# What does a phage ABA sandwich domain want from a minibinder?

A tyrosine on one strand of the target offers its ring for packing and its hydroxyl for hydrogen bonding. Nearby lie basic side chains, hydrophobic residues and a loop with accessible backbone. The target is the phage ABA sandwich domain-containing protein from Cohnella sp. AR92, and the binder is a helical miniprotein of 93 residues.

Target sequence: MNTNDQPGHELNILVAEKVFGYKVYRGVIGRNTERQDGKLIYLDDYSTTWEGMRLVVEEIERRSFEWAIQGKRATVWNDDEGIDEDVKGESSPHALCLAILAALGALEGQRDETAAN

Starting binder: SNETVKAMRDILKDQLEFSQENGQDFQILLDNIEDGFSLLENQDISDEERKIVEDFKKKIQKLKKEYKEKGEGFVKEGEKAIEKLIKELEEKL

Modelled complex:
């Protein structure tokens, strides 16, 4: 069983790195991407809090994905890219984190297949 | 293992690189590094790790004082001092 699939610290690290592109230093994140001024903050709690989930929703929308939540189920999709990830989790924040990670993984896989042609 | 020491080294390295790439004010670079070390200091770390963080935080504070006193003429020396701190942390890994 992959501990990164459970809500909590390890999944929060994965979200910070893969969804936001942040650097993570033992629970501190650096916003050293193009949208940042180099400030360091604590790692956000994306997978277990509504406040953290809101940040993920904002990033999903910035990336032009659509999203929906129904209880502990989350869907993230982009019809133009042929991506549609529907995930059930232990909570809404947990499910959404898993769904966006799955959607980004699917997008990366399609681009790798296209490049191999 | 040495998670905290690695974090300190990586913070220094990445912050210096960011500052140099973006022409960031040297005061802001030092403030960001000090703030990052304060965040690490407040986590559940061992007494030995906490002492290392405190020691290096004081070294950053000294650089901040020297920059206030000497101004822009200190920046090159200050950057070399940060590079030395990176090497010191690498030797602890």
């Amino acid at each position: 069983m992959n501990t990164n699939d459970q809500p909590g610290h390890e999944l929060n690290i994965l979200v910070a790195e893969k969804v936001f592109g942040y650097k993570v230093y033992r629970g501190v994140i650096g916003r050293n991407t193009e949208r940042q001024d180099g400030k360091l903050i604590y790692l956000d709690d994306y997978s277990t809090t509504w406040e953290g989930m809101r940040l993920v929703v904002e990033e999903i929308e910035r990336r032009s994905f659509e999203w929906a939540i129904q209880g502990k189920r989350a869907t993230v999709w982009n019809d133009d890219e042929g991506i549609d990830e529907d995930v059930k989790g232990e909570s809404s924040p947990h499910a959404l984190c898993l769904a966006i990670l799955a959607a980004l993984g699917a997008l990366e896989g399609q681009r790798d297949e296209t490049a191999a042609n | 293992s040495n998670e905290t020491v690695k974090a300190m080294r990586d913070i220094l390295k990445d912050q210096l690189e960011f500052s140099q790439e973006n022409g960031q004010d040297f005061q802001i670079l030092l403030d960001n590094i000090e703030d990052g070390f304060s965040l690490l200091e407040n986590q559940d770390i061992s007494d030995e790790e906490r002492k290392i963080v405190e020691d290096f935080k004081k070294k950053i504070q000294k650089l901040k004082k020297e920059y206030k006193e000497k101004g822009e003429g200190f920046v090159k020396e200050g950057e070399k001092a940060i590079e030395k701190l990176i090497k010191e942390l690498e030797e602890k890994l």

Structures and outcomes alike are computed rather than measured, with each effect drawn from a comparison of predicted interfaces. Every round makes substitutions in the parent sequence, meaning the best design so far.

## Round 1

Does L40M do anything to binding at all?

Prediction: Not really, it's neutral, and the parent sequence stays. On binder helix 2, Leu40 rests against target Val28, whereas methionine only grazes it. That particular contact seems to matter little.

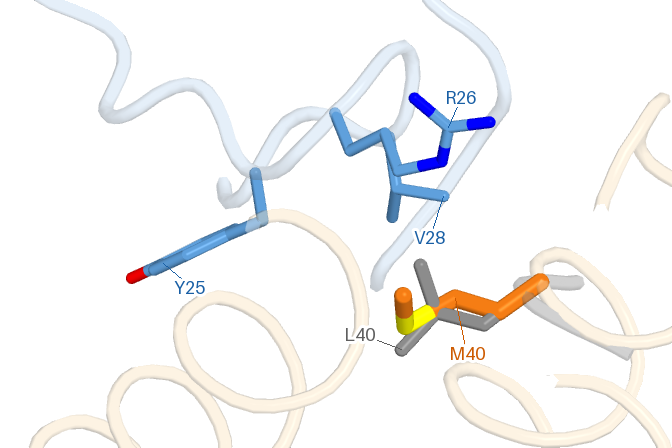
L40M, with the old side chain in gray, the new one in orange, and target Tyr25, Arg26 and Val28 in blue. The close-ups each come from a single predicted structure, whose polar contacts are dashed; the description keeps to bonds found in a majority of the models.

## Round 2

Does E3D with F18W improve binding, or is it a liability?

Prediction: It improves binding, and both helix 1 substitutions are carried forward. Binder Phe18 lies against target Asp37 and Gly38, while the larger tryptophan reaches target Asn32 and Thr33 instead. Binder Gln43 also gains contact with target Tyr42. Either acid at position 3 hardly meets target Arg26, so the tryptophan is the likelier cause, though it is not tested alone.

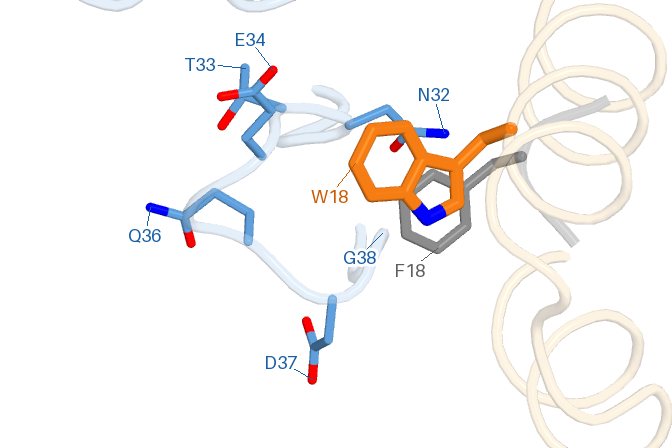
F18W beside target Asn32, Thr33, Asp37 and Gly38.

## Round 3

Would you say the A7G, I45V variant is a gain or a loss for binding?

Prediction: Seemingly a large loss. Glycine removes the methyl group that binder Ala7 sets against target Tyr25, and it may also loosen helix 1. Binder loop position 45 only brushes target Arg26 with either side chain. Elsewhere, the binder loses contacts with target Asn32 and Tyr42.

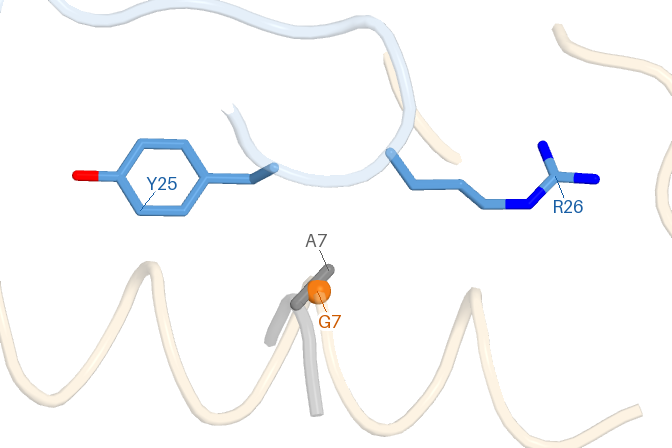
A7G near target Tyr25 and Arg26.

## Round 4

I need a binder at least as good as the parent sequence. Does the T4Y, I11L, Q15L variant clear that bar?

Prediction: No, it falls far short. On binder helix 1, Thr4 hydrogen-bonds to target Arg26, and Gln15 to target Asn32 and the Gly38 backbone. Their replacements offer only packing, and binder position 11 shifts from target Tyr25 to target Leu40. The missing hydrogen bonds are a plausible cause.

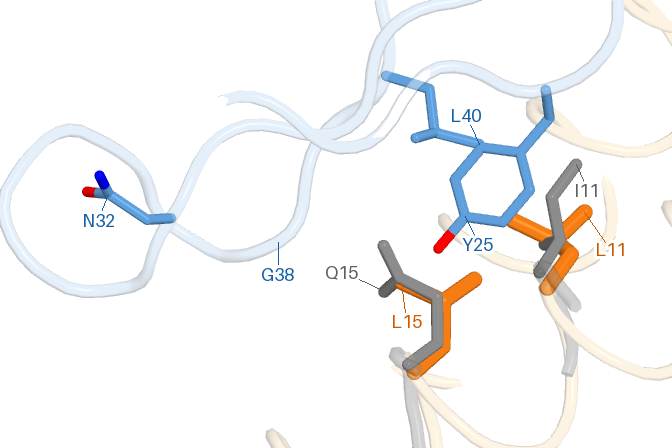
Q15L and I11L with target Tyr25, Asn32, Gly38 and Leu40.

## Round 5

I'm deciding whether to order the D3A, L39M, E83K variant. Does it bind better or worse than the parent sequence?

Prediction: Better; binding improves, and all three are kept. On helix 2, binder Met39 reaches target Ile29 in place of Val28 while still touching target Leu40, Ile41 and Tyr42. Binder Ala3 remains marginal, and Lys83 on helix 4 has no stable target contact.

Binder Asp14 gains a salt bridge to target Arg31, binder Leu40 meets target Ile29, and binder Asn42 hydrogen-bonds to target Tyr42. These gains apparently outweigh lost contacts with target Asn32 and the Arg26 backbone.

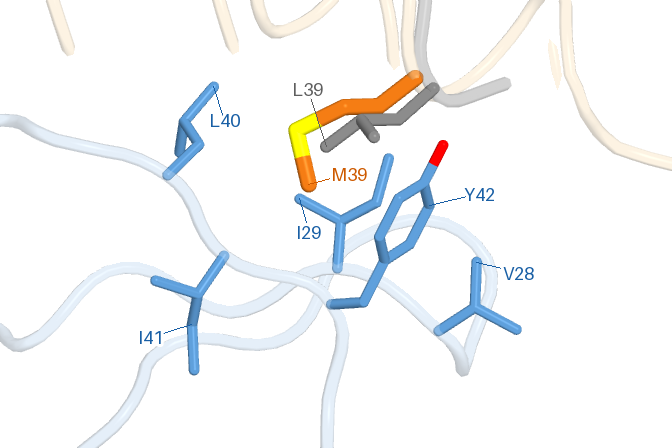
L39M among target Val28, Ile29, Leu40, Ile41 and Tyr42.

## Round 6

Do R9K, I11L and W18F together do anything to binding?

Prediction: Yes, they weaken it greatly. Local contacts on helix 1 don't explain this, since binder positions 11 and 18 keep their partners and position 9 has none. Farther off, the salt bridge to target Arg31 disappears, and binder Met39 and Leu40 slip from target Ile29 to Val28, which suggests a less favorable seating.

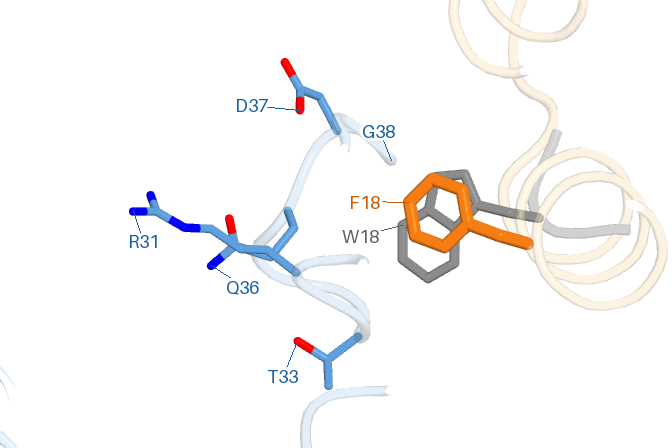
W18F near target Arg31, Asp37 and Gly38.

## Round 7

Does A7V with Q43L improve binding, or is it a liability?

Prediction: It's a serious liability. Binder position 7, now against target Arg26, keeps that contact, and binder loop position 43 stays on target Val28. However, binder Trp18 loses target Asp37, and binder Leu40 loses target Arg26. Branched valine may fit the helix poorly, but either substitution could be responsible.

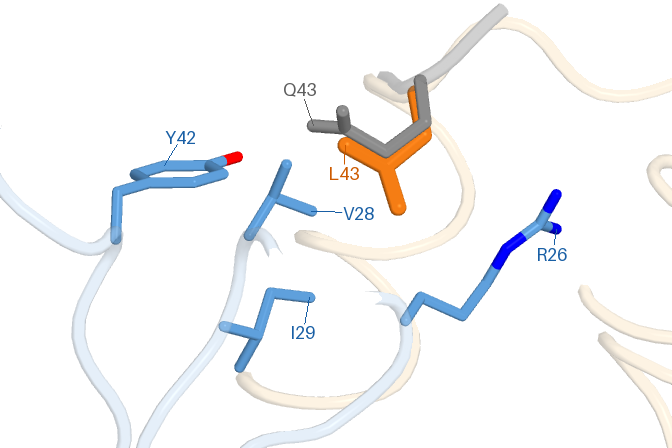
Q43L with target Arg26, Val28, Ile29 and Tyr42.

## Round 8

In your view, is D55K a gain or a loss for binding?

Prediction: Seemingly a loss. This charge reversal sits on binder helix 3, where neither side chain makes lasting contact with the target. Binder Trp18 even gains contact with target Thr33, so the contacts leave the result unexplained.

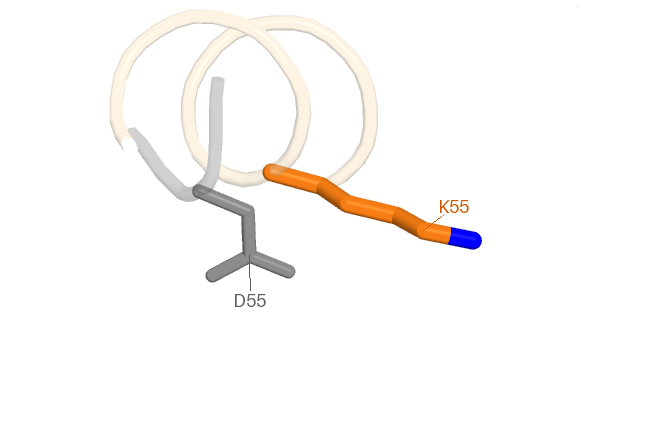
D55K, with no target residue close enough to draw.

## Round 9

I need to match the parent sequence at least. Does the A7E, N32M, I45D variant manage that?

Prediction: No, it falls far short. The variant cannot be placed reliably on the target, so its contacts are unknown. Methionine cannot reproduce the hydrogen bond from binder Asn32, on helix 2, to the target Asp37 backbone. The acids at binder positions 7 and 45 might seem to suit nearby target Arg26, but they do not rescue the combination.

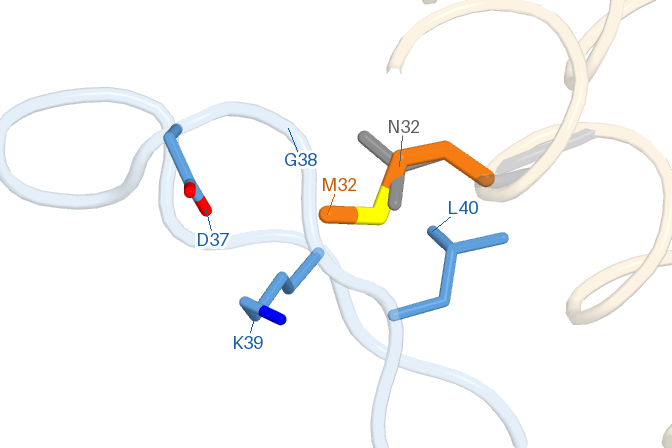
N32M, laid onto the parent sequence's pose, with target Asp37, Gly38, Lys39 and Leu40.

## Round 10

Before I order W18V, does it bind better or worse than the parent sequence?

Prediction: Better; binding improves, and valine is carried forward. Binder Trp18 lies against target Asp37 and Gly38, while valine only skims target Arg31, Gln36 and Gly38. Binder Asn22 now meets target Gln36. Perhaps valine lets this end of helix 1 settle against the loop, though size alone is no guide, since variants with tryptophan fare better than those with phenylalanine.

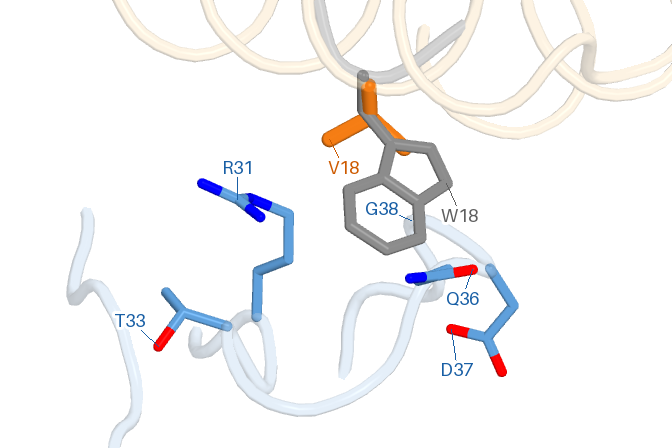
W18V beside target Arg31, Gln36, Asp37 and Gly38.

## Round 11

Does M39L do anything to binding at all?

Prediction: Yes, it weakens it greatly. This reversal isolates one substitution from round 5. Binder positions 39 and 40 both trade target Ile29 for Val28, the salt bridge to target Arg31 is lost, and binder Asn32 releases the target Gly38 backbone. Methionine's longer, unbranched chain probably permits a seating that benefits the wider interface.

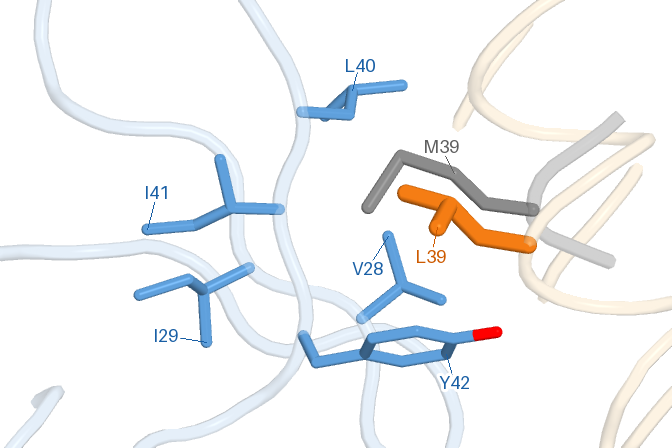
M39L among target Val28, Ile29, Leu40, Ile41 and Tyr42.

## Round 12

Do T4V, N22L and Q43W improve binding, or are they a liability?

Prediction: They're a major liability. Valine resembles binder Thr4 in shape but lacks the hydroxyl that bonds to target Arg26. Binder Leu22 still meets target Gln36, and binder Trp43 touches target Tyr42 as well as Val28. Extra packing seems a poor exchange for these polar side chains.

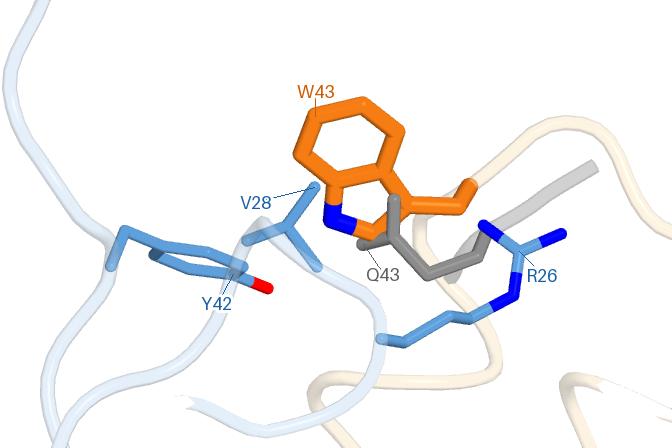
Q43W with target Arg26, Val28 and Tyr42.

## Round 13

Would you kindly tell me whether the A7I, V18L, N32L variant is a gain or a loss?

Prediction: Seemingly a large loss. Binder Ile7 presses on target Tyr25 and Arg26, while binder Asp10 and Asp14 lose their packing against that tyrosine. Binder Leu18 reaches target Arg31. At binder position 32, hydrogen bonds to the target Asp37 and Gly38 backbone give way to packing against Gly38 and Lys39. Crowding and lost hydrogen bonds may both contribute.

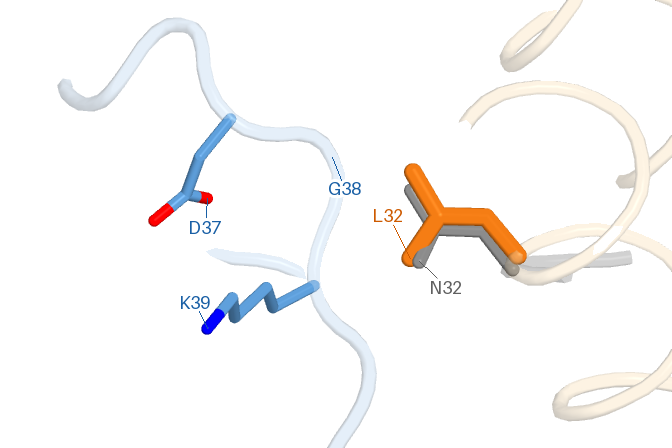
N32L beside target Asp37, Gly38 and Lys39.

## Round 14

I need a binder no worse than the parent sequence. Does L40R clear that bar?

Prediction: No, it misses by a wide margin, and no dependable binding arrangement emerges. Binder Leu40 sits against target Arg26 and Ile29. Arginine would bring positive charge next to another arginine and a hydrophobic side chain, which may explain why it fares badly where uncharged methionine is tolerated in round 1.

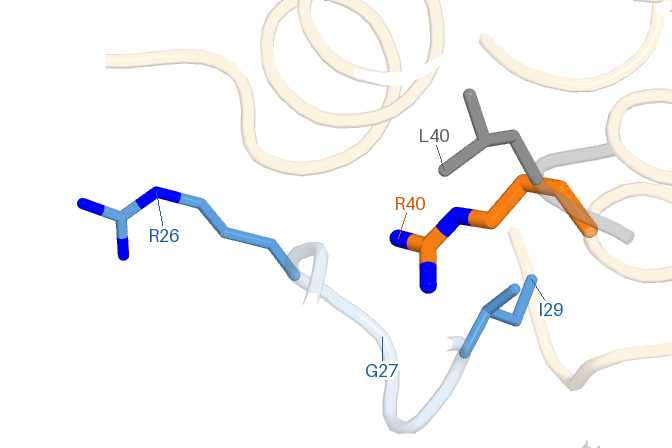
L40R near target Arg26, Gly27 and Ile29.

## Round 15

I'm considering ordering A3Q. Does it bind better or worse than the parent sequence?

Prediction: Neither, it's about the same, so alanine stays. Near the start of binder helix 1, glutamine leans on target Arg26, which alanine scarcely reaches. Added contact at this edge appears to be worth little.

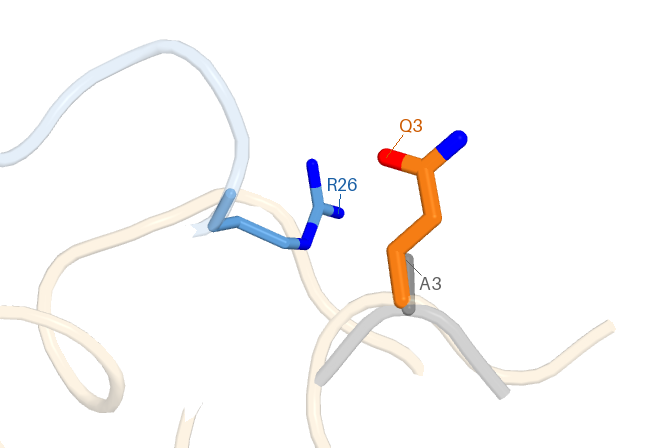
A3Q beside target Arg26.

## Round 16

Does G36W with M39W do anything to binding?

Prediction: Yes, it weakens it sharply, leaving the binder's placement uncertain. On helix 2, binder Gly36 lies just within reach of target Ile29 and Leu40, and binder Met39 already occupies that hydrophobic patch. Two indole rings probably need more room than it offers.

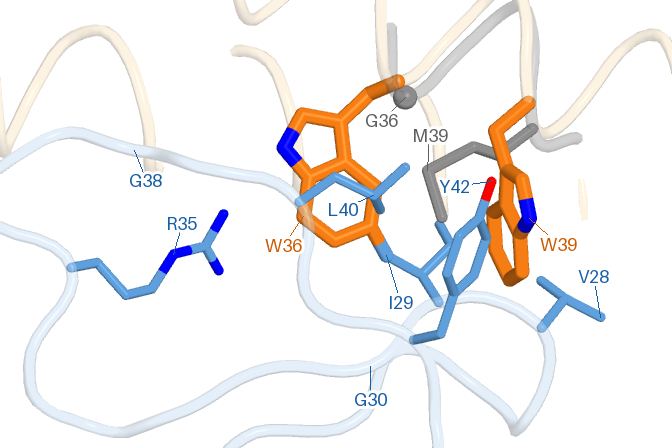
M39W and G36W with target Val28, Ile29, Leu40 and Tyr42.

## Round 17

Do A7D, L40D and N42F improve binding, or are they a liability?

Prediction: They're a severe liability, and the modelled complex is too uncertain to read. Aspartate removes the hydrophobic side chain that binder position 40 offers target Ile29, and phenylalanine cannot supply binder Asn42's hydrogen bond to target Tyr42. Binder Asp7 also puts charge beside target Tyr25. Any of these could matter.

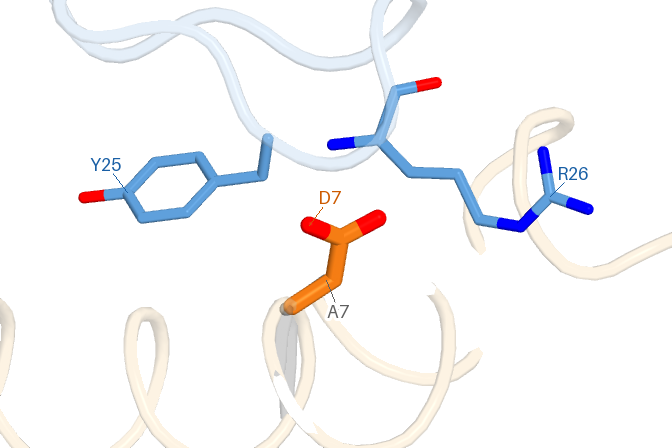
A7D, laid onto the parent sequence's pose, with target Tyr25 and Arg26.

## Round 18

Is the A3V, V18M, N32S variant a gain or a loss, in your view?

Prediction: Seemingly a heavy loss. Binder Val3 gains packing with target Arg26, and binder Met18 with target Gly38, while binder Gln15 loses its packing there. Binder Ser32 makes none of asparagine's hydrogen bonds to the target loop. Serine is polar but may be too short to reach.

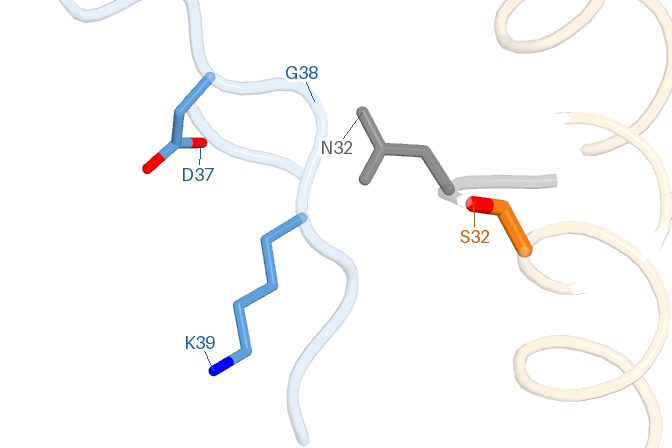
N32S near target Asp37, Gly38 and Lys39.

## Round 19

I need at least the parent sequence's binding. Does the D14Y, Q15H, Q24H variant deliver it?

Prediction: No, it falls far short, with no trustworthy placement on the target. Tyrosine removes the charge by which binder Asp14 pairs with target Lys23 and Arg31. Binder Gln15 and the loop residue Gln24 hydrogen-bond to the target backbone at Gly38 and Asp37 respectively, a geometry that stiffer histidines may not reproduce.

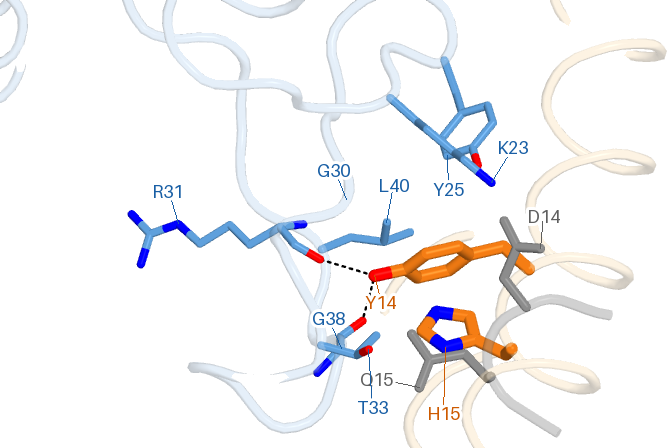
D14Y and Q15H with target Lys23, Tyr25, Arg31 and Gly38.

## Which design comes out best, and what does the target want?

The best design is the one from round 10. It differs from the start by E3A, F18V, L39M and E83K, is predicted to bind far better, and has a confidently modelled interface.

Final binder: SNATVKAMRDILKDQLEVSQENGQDFQILLDNIEDGFSMLENQDISDEERKIVEDFKKKIQKLKKEYKEKGEGFVKEGEKAIKKLIKELEEKL

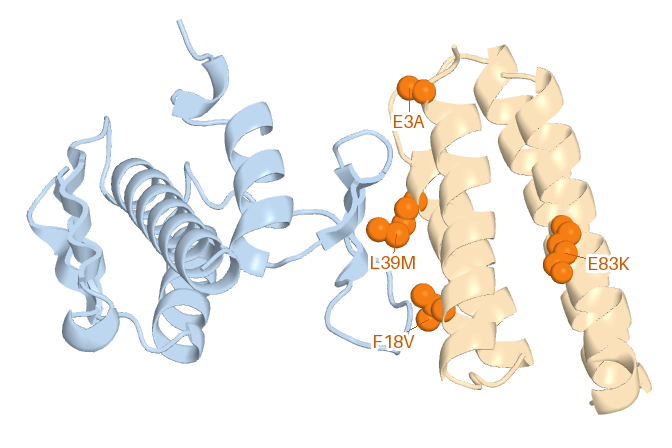
The whole final complex, with the target in pale blue, the binder in pale orange and side chains that differ from the start as orange spheres.

On helix 2, the predictions favor a flexible methionine at binder position 39, against target Ile29, Leu40, Ile41 and Tyr42, with an uncharged, hydrophobic neighbor at position 40. At binder position 18 they prefer valine to tryptophan. These preferences have the firmest support, because single substitutions test them.

The remaining advice rests on combined substitutions and modelled contacts. Around target Tyr25, the predictions favor packing from binder Asp10 and Ile11, a small alanine at position 7, and an aspartate at 14 that hydrogen-bonds to the tyrosine and pairs with target Lys23 and Arg31. The target backbone at Asp37 and Gly38 appears to want amides, supplied by binder Gln15, Gln24 and Asn32. Binder Thr4 and Asn42 add hydrogen bonds to target Arg26 and Tyr42 respectively.

The predictions argue against trading these polar side chains for hydrophobic ones, putting charge at binder position 40, enlarging positions 36 and 39 together, or assuming that a distant position such as 55 is free to change.